Q: What chemical problem does this site pose?

A: The target, a DUF2007 domain-containing protein from a Flavobacteriales bacterium, mixes hydrophobic and charged side chains across its strands, helices and loops. A binder has to cover the greasy patches while accommodating both positive and negative charges. The structures and effects on binding here all come from computation, not measurement.

Q: The target sequence is: MERNWDKIFVSENPNLVDLFIQLLEEKNIKSVAINKKDSSYTIFGNIELYVKNTDMEKSKEIIDIYHEQNS

The starting antibody Fv is: VH: EVHLVESGGALVKPGGSLKLSCAASGFPKYPESMSWVRQTPDKRLEWVATIERYASSTYYPDSVKGQFTISRDNAKNTLYLQMSSLKSEDTAMYYCSIRYYSDTVYWGQGTSVTVSS VL: DVLMTQTPLSLPVSLGDQASISCKSSQSVVDYFGNILLEWYLQKPGQSPKLLVYKASNLASGVPDRFSGSGSGTDFTLKISRVEAEDLGTYYCFQNLDDSSAFGGGTKLEIK

Folding the sequences together gives this model.
């Protein structure tokens, strides 16, 4: 509640989410991944990746460049 | 500049099928999500399908679940809606929309579907 | 499913008036960090809808600052401080929760 965090990316693929966490970290952008799973299951739902509001524009650019280069 | 063009709308008889298309240009290949929204003659808007960025998850309201199928071809940057067992209440203008992060949504101009004997 | 209820259905105004449109959801529509996933759209006659407000209170790009969105919990409001002719049309609230979405029934803003 005290922090303004916005969802920047959602995927069921944890490896892709981990990749974007790494790419954001390389640019000094802090992120938080929220896995919408039941804690008793090994099956995962969507993983939501959040960044601070102030990092949204830089983060969008990083994600967009990745998709353009790895299409 | 982003450009969305829907096609495939037609007059069909009850029980018939249609496949709608939405071609997108001027947009990165992987928008966050793509959706179909219909507007019935009384001007109500109804969300009818969403497909996520990599086409691994699809979502529908109960009203059309099992009747409509959304799909996308990321190589062609094209969204589809397969409709079956059409009923008079499916008569509507069908819009495609593309969400590009939380703050940006694009809409096409719509394609008209009329279900009538 | 989340039910979205808009009032009024029709809102006649004079140009320059303040307008206020209400939207109520049947349950809370928030993400993990408490962002409210409520949007407002305007559809002008003969056009497709356009996004005005996202996350309850943020103006979309190009939307004039005479528009404001507010609300929390299940009660939301769109206000227009001074209605101009270009603002006429039908306004819809929309909840954009992950795997479920729903529109309100619409509010027609028209000249009395």
């Amino acid at each position: 509640m005290e922090r303004n965090w916005d969802k920047i990316f959602v995927s069921e693929n944890p490896n892709l989410v981990d990749l974007f966490i790494q790419l954001l970290e390389e640019k000094n952008i802090k992120s938080v991944a929220i896995n919408k799973k039941d804690s008793s299951y090994t099956i995962f739902g969507n993983i939501e990746l959040y960044v601070k509001n102030t990092d949204m524009e830089k983060s969008k650019e990083i994600i967009d460049i990745y998709h353009e280069q790895n299409s | 500049e982003v450009h969305l063009v829907e096609s495939g709308g037609a007059l069909v008889k009850p029980g018939g099928s249609l496949k709608l298309s939405c071609a997108a240009s001027g947009f990165p290949k992987y928008p966050e999500s793509m959706s179909w929204v219909r507007q019935t003659p009384d001007k109500r808007l109804e969300w009818v399908a969403t497909i996520e960025r990599y086409a691994s998850s699809t979502y529908y309201p109960d009203s059309v679940k099992g009747q409509f199928t959304i799909s996308r071809d990321n190589a062609k940057n094209t969204l589809y809606l397969q409709m079956s067992s059409l009923k008079s209440e499916d008569t509507a203008m069908y819009y495609c929309s593309i969400r590009y992060y939380s703050d940006t949504v694009y809409w096409g101009q719509g394609t008209s579907v009329t279900v009538s004997s | 499913d989340v039910l979205m209820t808009q009032t009024p259905l029709s809102l006649p105004v004079s140009l320059g008036d303040q307008a206020s449109i209400s939207c109520k959801s049947s349950q809370s529509v928030v993400d993990y960090f408490g962002n409210i996933l409520l949007e407002w759209y305007l559809q002008k006659p003969g056009q497709s809808p356009k996004l005005l407000v996202y996350k309850a209170s943020n103006l979309a790009s190009g939307v004039p600052d005479r528009f404001s969105g507010s609300g929390s919990g299940t009660d939301f409001t769109l206000k227009i401080s001074r209605v101009e002719a270009e603002d006429l049309g039908t306004y819809y609230c929309f909840q954009n929760l992950d795997d479920s979405s729903a529109f309100g029934g619409g509010t027609k803003l028209e000249i009395k």

Residues are numbered sequentially along the heavy chain (HC), light chain (LC) and target. How does affinity compare after changing HC Y to I at position 30?

A: Predicted affinity is roughly unchanged, so the start remains the template, the best design so far. In CDR-H1, Y30 rests against target H67 and S71. Isoleucine keeps only H67, suggesting that the S71 contact is dispensable.

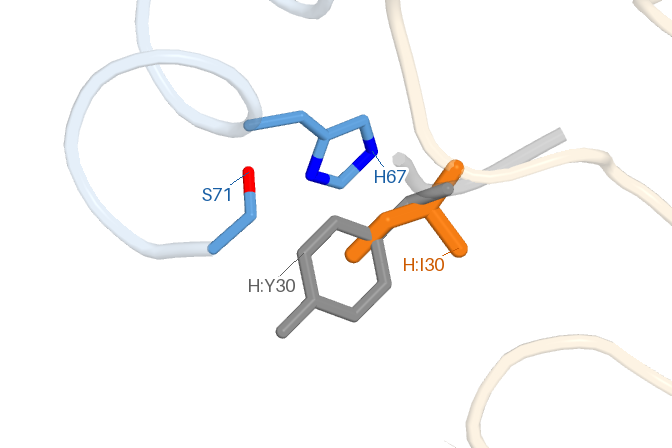
HC Y to I at position 30 near target H67 and S71, with old side chains gray, new ones orange and target residues blue. Only one of the repeated predictions is pictured each time, with dashes for its possible hydrogen bonds; the text counts only contacts that most of the models share.

Q: What do HC E to Y at position 52 and R to M at position 53 do together?

A: They enhance the predicted interaction, giving a new template. In CDR-H2, E52 has no stable contact, whereas tyrosine covers target V10. M53 gives up arginine's contact with target H67. The pose shifts: HC E32 gains a salt bridge to target K7 and packing on V10, and HC Y54 gains a backbone hydrogen bond to target S11. Covering valine plausibly helps, but neither change is tested alone.

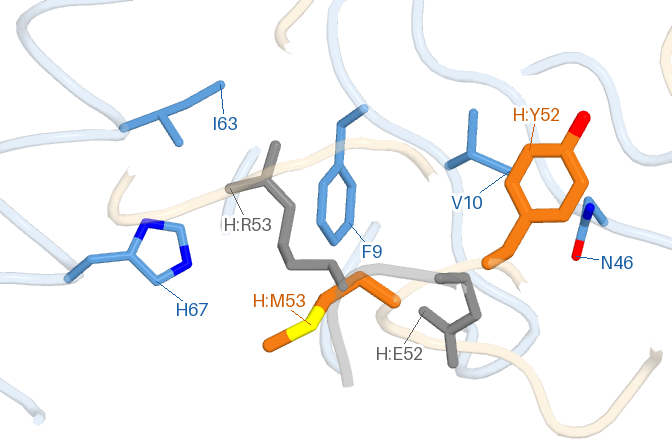
HC E to Y at position 52 and R to M at position 53, with target F9, V10, N46, I63 and H67.

Q: Is HC Y to H at position 52, with LC F to T at position 33, a downgrade?

A: Yes, a predicted downgrade. H52 leaves target V10 and only grazes N46. In CDR-L1, F33 covers target M1, W5, V32, I34 and Y50, while threonine retains just M1 and Y50. Both changes reduce hydrophobic coverage, so either could be responsible.

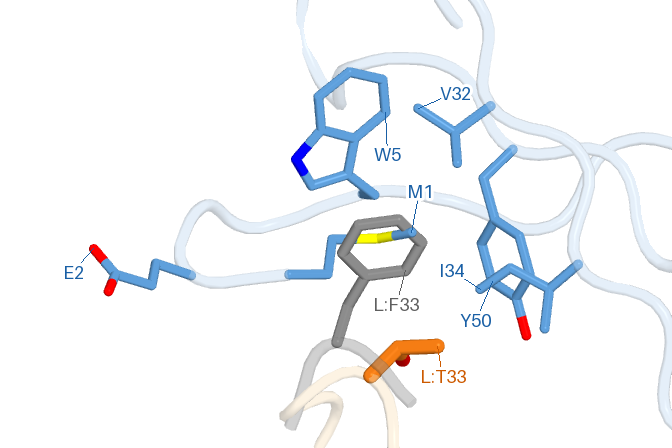
LC F to T at position 33, with target M1, E2, W5, V32, I34 and Y50.

Q: How does affinity compare with LC I to N at position 36?

A: It is expected to be comparable, and the template stays. Neither side chain holds a contact with the target, which probably explains the tolerance.

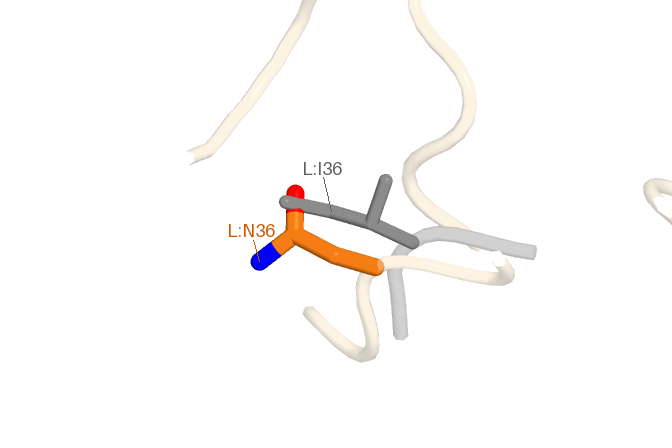
LC I to N at position 36, with no target residue near enough to show.

Q: What about HC S to L at position 56 with LC D to T at position 31?

A: The modelled interaction is diminished. HC S56 hydrogen-bonds to target E12 through both backbone and side chain; leucine, lacking a hydroxyl, keeps neither bond. LC T31 also loses aspartate's packing against target Y50. Either loss could matter.

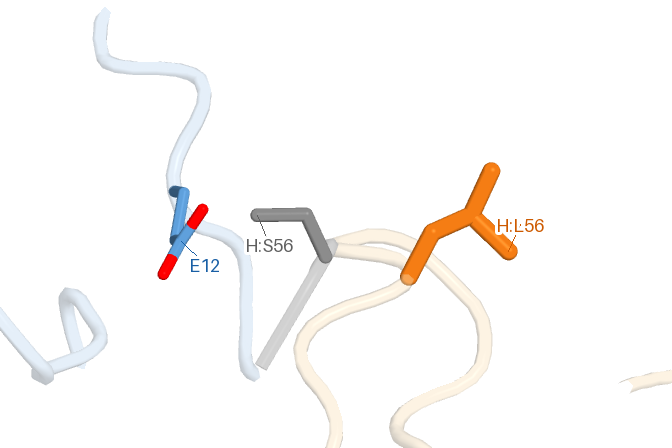
HC S to L at position 56, with target E12.

Q: Is HC A to H at position 55 a step down?

A: Yes, by prediction. Alanine sits against target E12. Histidine adds contact with target S11 and a hydrogen bond to N46, but the bonds from HC Y54 to S11 and HC S56 to E12 disappear. The larger ring seems to disturb its neighbours' fit.

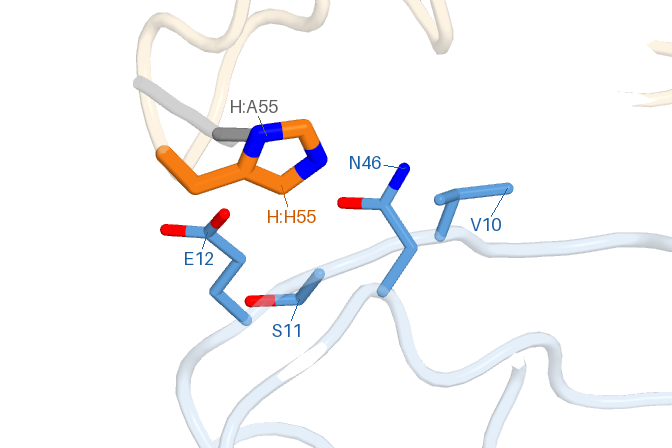
HC A to H at position 55, with target V10, S11, E12 and N46.

Q: How does a mutant with HC S to I at position 102 and V to T at position 105 compare?

A: Its predicted affinity is higher, and it becomes the template. In CDR-H3, S102 has no lasting contact, while isoleucine brushes target K7 and M56. Position 105 stays off the target before and after. Extra hydrophobic contact may help, though it is light and the changes are not separated.

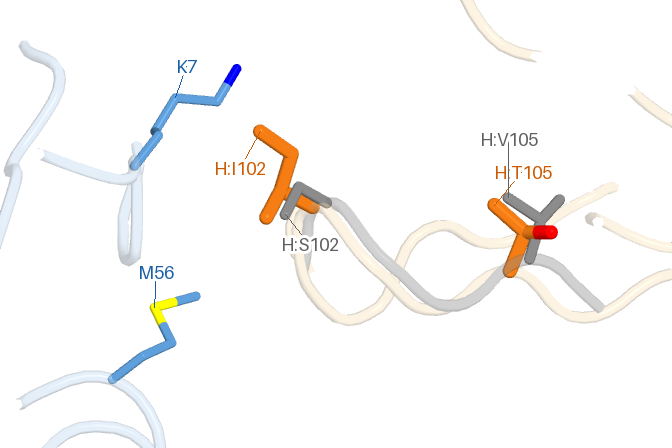
HC S to I at position 102 and V to T at position 105, with target K7 and M56.

Q: What is the effect of HC E to I at position 32 with I to T at position 102?

A: The predicted interaction is greatly diminished, and no reliable pose emerges. Isoleucine cannot form HC E32's salt bridge to target K7, and threonine offers less hydrophobic surface toward target M56. The lost charge is a plausible cause, but is not isolated.

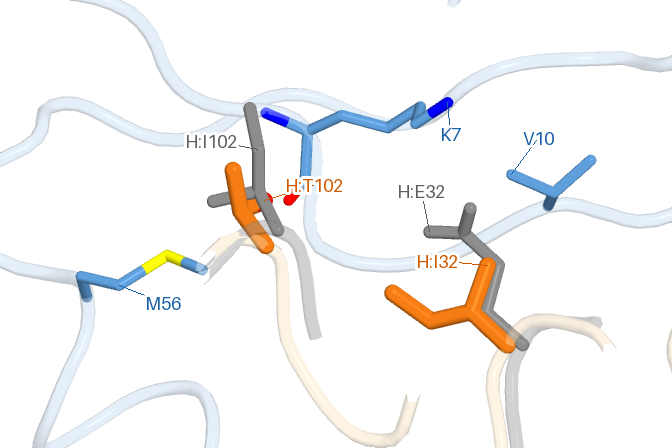
HC E to I at position 32 and I to T at position 102, overlaid on the template's pose with target K7, V10 and M56.

Q: Is LC L to V at position 97 a downgrade?

A: No, it is computed as a lateral move and is not kept. Neither CDR-L3 side chain engages the target. Neighbouring LC D98 loses both its salt bridge to target K7 and its unfavorable closeness to E48, effects that may offset each other.

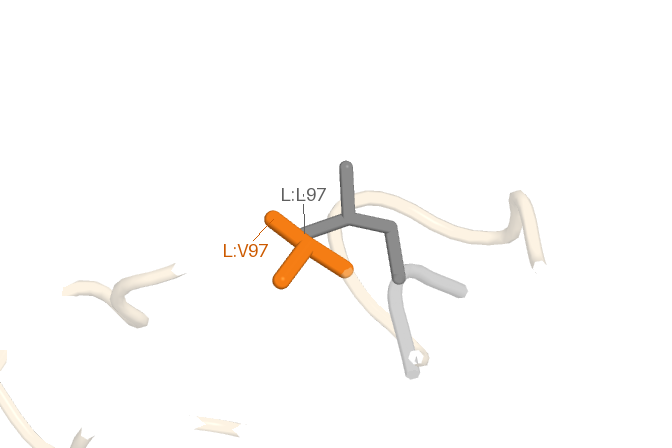
LC L to V at position 97, with no target residue within drawing range.

Q: Where does HC Y to G at position 54 leave affinity?

A: Lower, according to the prediction. Tyrosine packs against target F9, S11, L16 and H67, and hydrogen-bonds to S11 and H67. Glycine keeps only the backbone bond to target E12, and HC S56 also lets go of E12. The ring appears to anchor this loop.

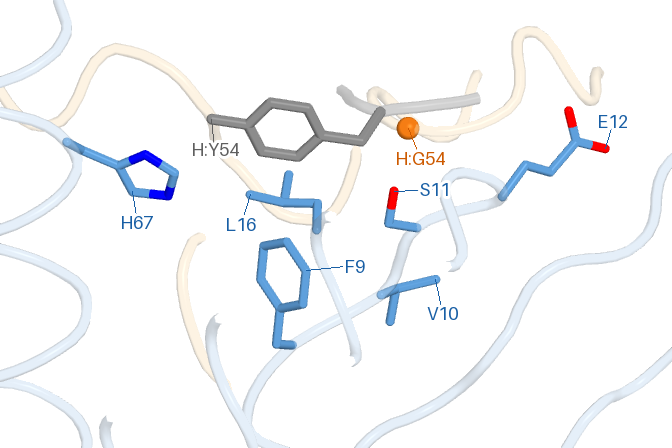
HC Y to G at position 54, with target F9, V10, S11, E12, L16 and H67.

Q: How does HC Y to F at position 52 alter the interaction?

A: It weakens it in the model. Both rings cover target V10, although HC Y101 loses contact with target I8. The hydroxyl seems to matter, but the contacts do not show why.

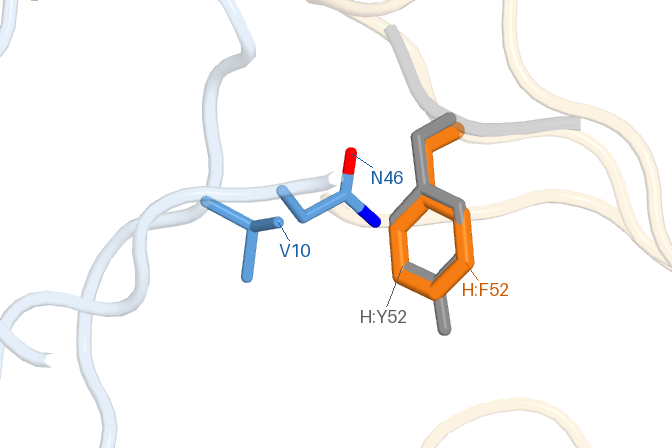
HC Y to F at position 52, with target V10 and N46.

Q: Is HC Y to R at position 54 a downgrade?

A: Yes, a computed one. Arginine retains target F9, S11 and the backbone bonds, but loses L16 and H67. Together with glycine, this suggests that the position needs tyrosine's fit against those helical residues, which length alone does not supply.

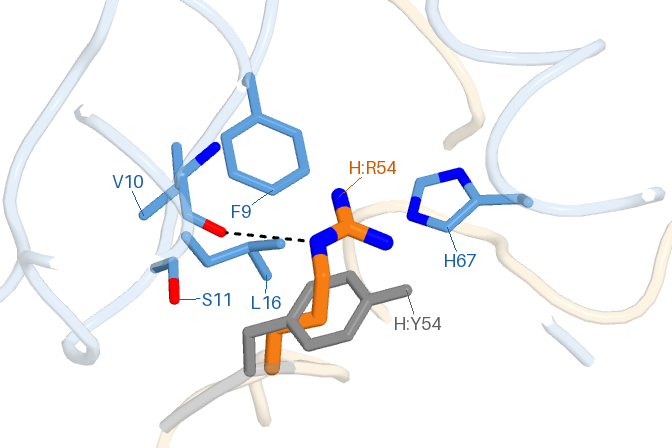
HC Y to R at position 54, with target F9, V10, S11, L16 and H67.

Q: How does affinity compare after HC P to F at position 31?

A: Predicted affinity is much higher, making this mutant the template. Neither residue has a stable target contact. However, HC K29 now lies against target H67 and E68, and HC Y30 trades target S71 for F9. Replacing the rigid proline may let CDR-H1 settle closer.

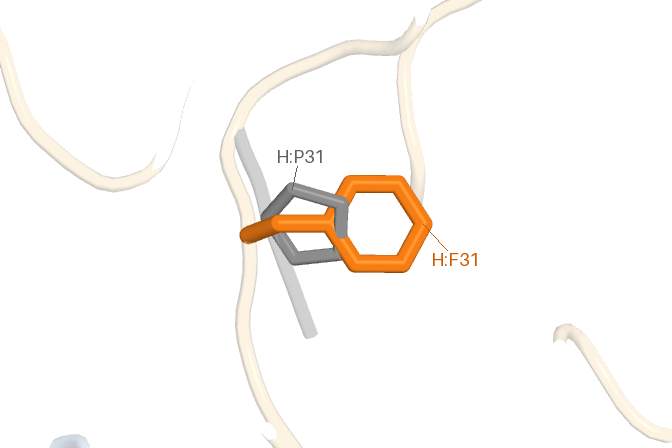
HC P to F at position 31, with no target residue close enough to draw.

Q: What do HC S to R at position 57 and LC K to I at position 55 do?

A: They sharply diminish the predicted interaction, leaving the pose uncertain. In the template, HC S57 hydrogen-bonds to target E12, and LC K55 forms a salt bridge with target D6. Arginine may be too bulky despite its complementary charge, and isoleucine cannot pair with aspartate. Their separate effects are unknown.

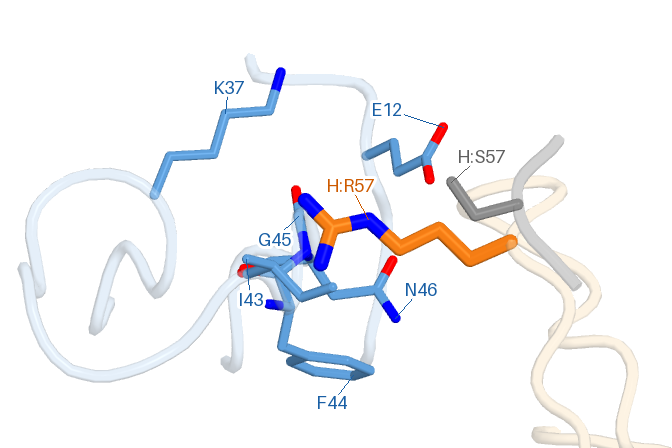
HC S to R at position 57, overlaid on the template's pose with target E12, K37, I43, F44, G45 and N46.

Q: Is LC Y to H at position 32 a step down?

A: No, predicted binding is about level, and tyrosine stays. Both rest on target I34, so the smaller ring apparently suffices.

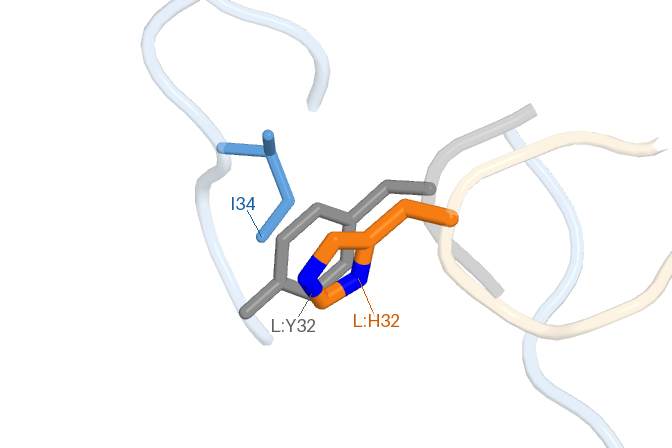
LC Y to H at position 32, with target I34.

Q: How does HC D to F at position 103 with LC Y to E at position 32 compare?

A: Expected affinity is far lower, with no dependable pose. HC D103 sits near target E57, a like charge, but forms a salt bridge with K60 that phenylalanine cannot. LC E32 replaces the ring on hydrophobic target I34 with a charge. Either change could be costly.

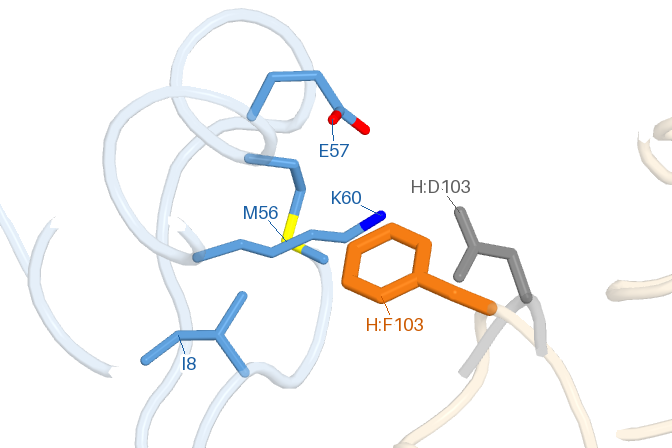
HC D to F at position 103, overlaid on the template's pose with target I8, M56, E57 and K60.

Q: Which design is best overall?

A: The template carrying HC F31, Y52, M53, I102 and T105. It is predicted to bind far better than the start, with a confidently modelled interface.

Its sequence is: VH: EVHLVESGGALVKPGGSLKLSCAASGFPKYFESMSWVRQTPDKRLEWVATIYMYASSTYYPDSVKGQFTISRDNAKNTLYLQMSSLKSEDTAMYYCSIRYYIDTTYWGQGTSVTVSS VL: DVLMTQTPLSLPVSLGDQASISCKSSQSVVDYFGNILLEWYLQKPGQSPKLLVYKASNLASGVPDRFSGSGSGTDFTLKISRVEAEDLGTYYCFQNLDDSSAFGGGTKLEIK

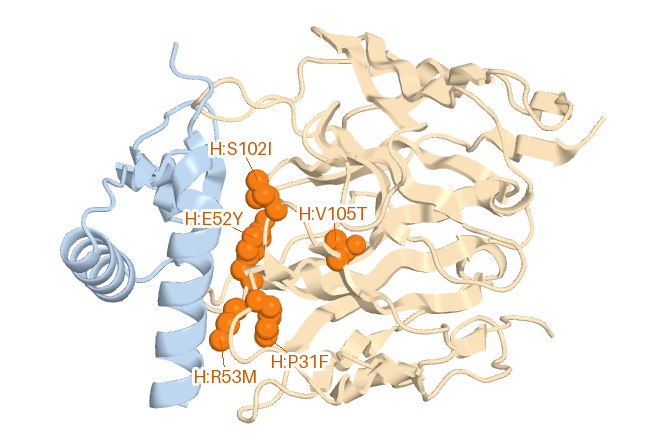
The final complex, with the target pale blue, the binder pale orange and side chains that differ from the start as orange spheres.

Q: What does this target want from a binder?

A: The predictions favor tyrosine at HC 54 against target F9, L16 and H67, tyrosine at HC 52 over V10, and phenylalanine over proline at HC 31. Beside target E12, they favor small residues: HC A55 and, less certainly, hydrogen-bonding S56 and S57. HC Y100 and Y101 bond to target D64 but are never varied.

Evidence from paired changes supports LC F33 on the patch around target W5 and Y50, HC I102 near M56, and the salt bridges from HC E32 to target K7, HC D103 to K60 and LC K55 to D6. LC 32 tolerates either tyrosine or histidine.

The predictions argue against crowding the target's E12 loop, stripping rings from hydrophobic patches or removing charged partners.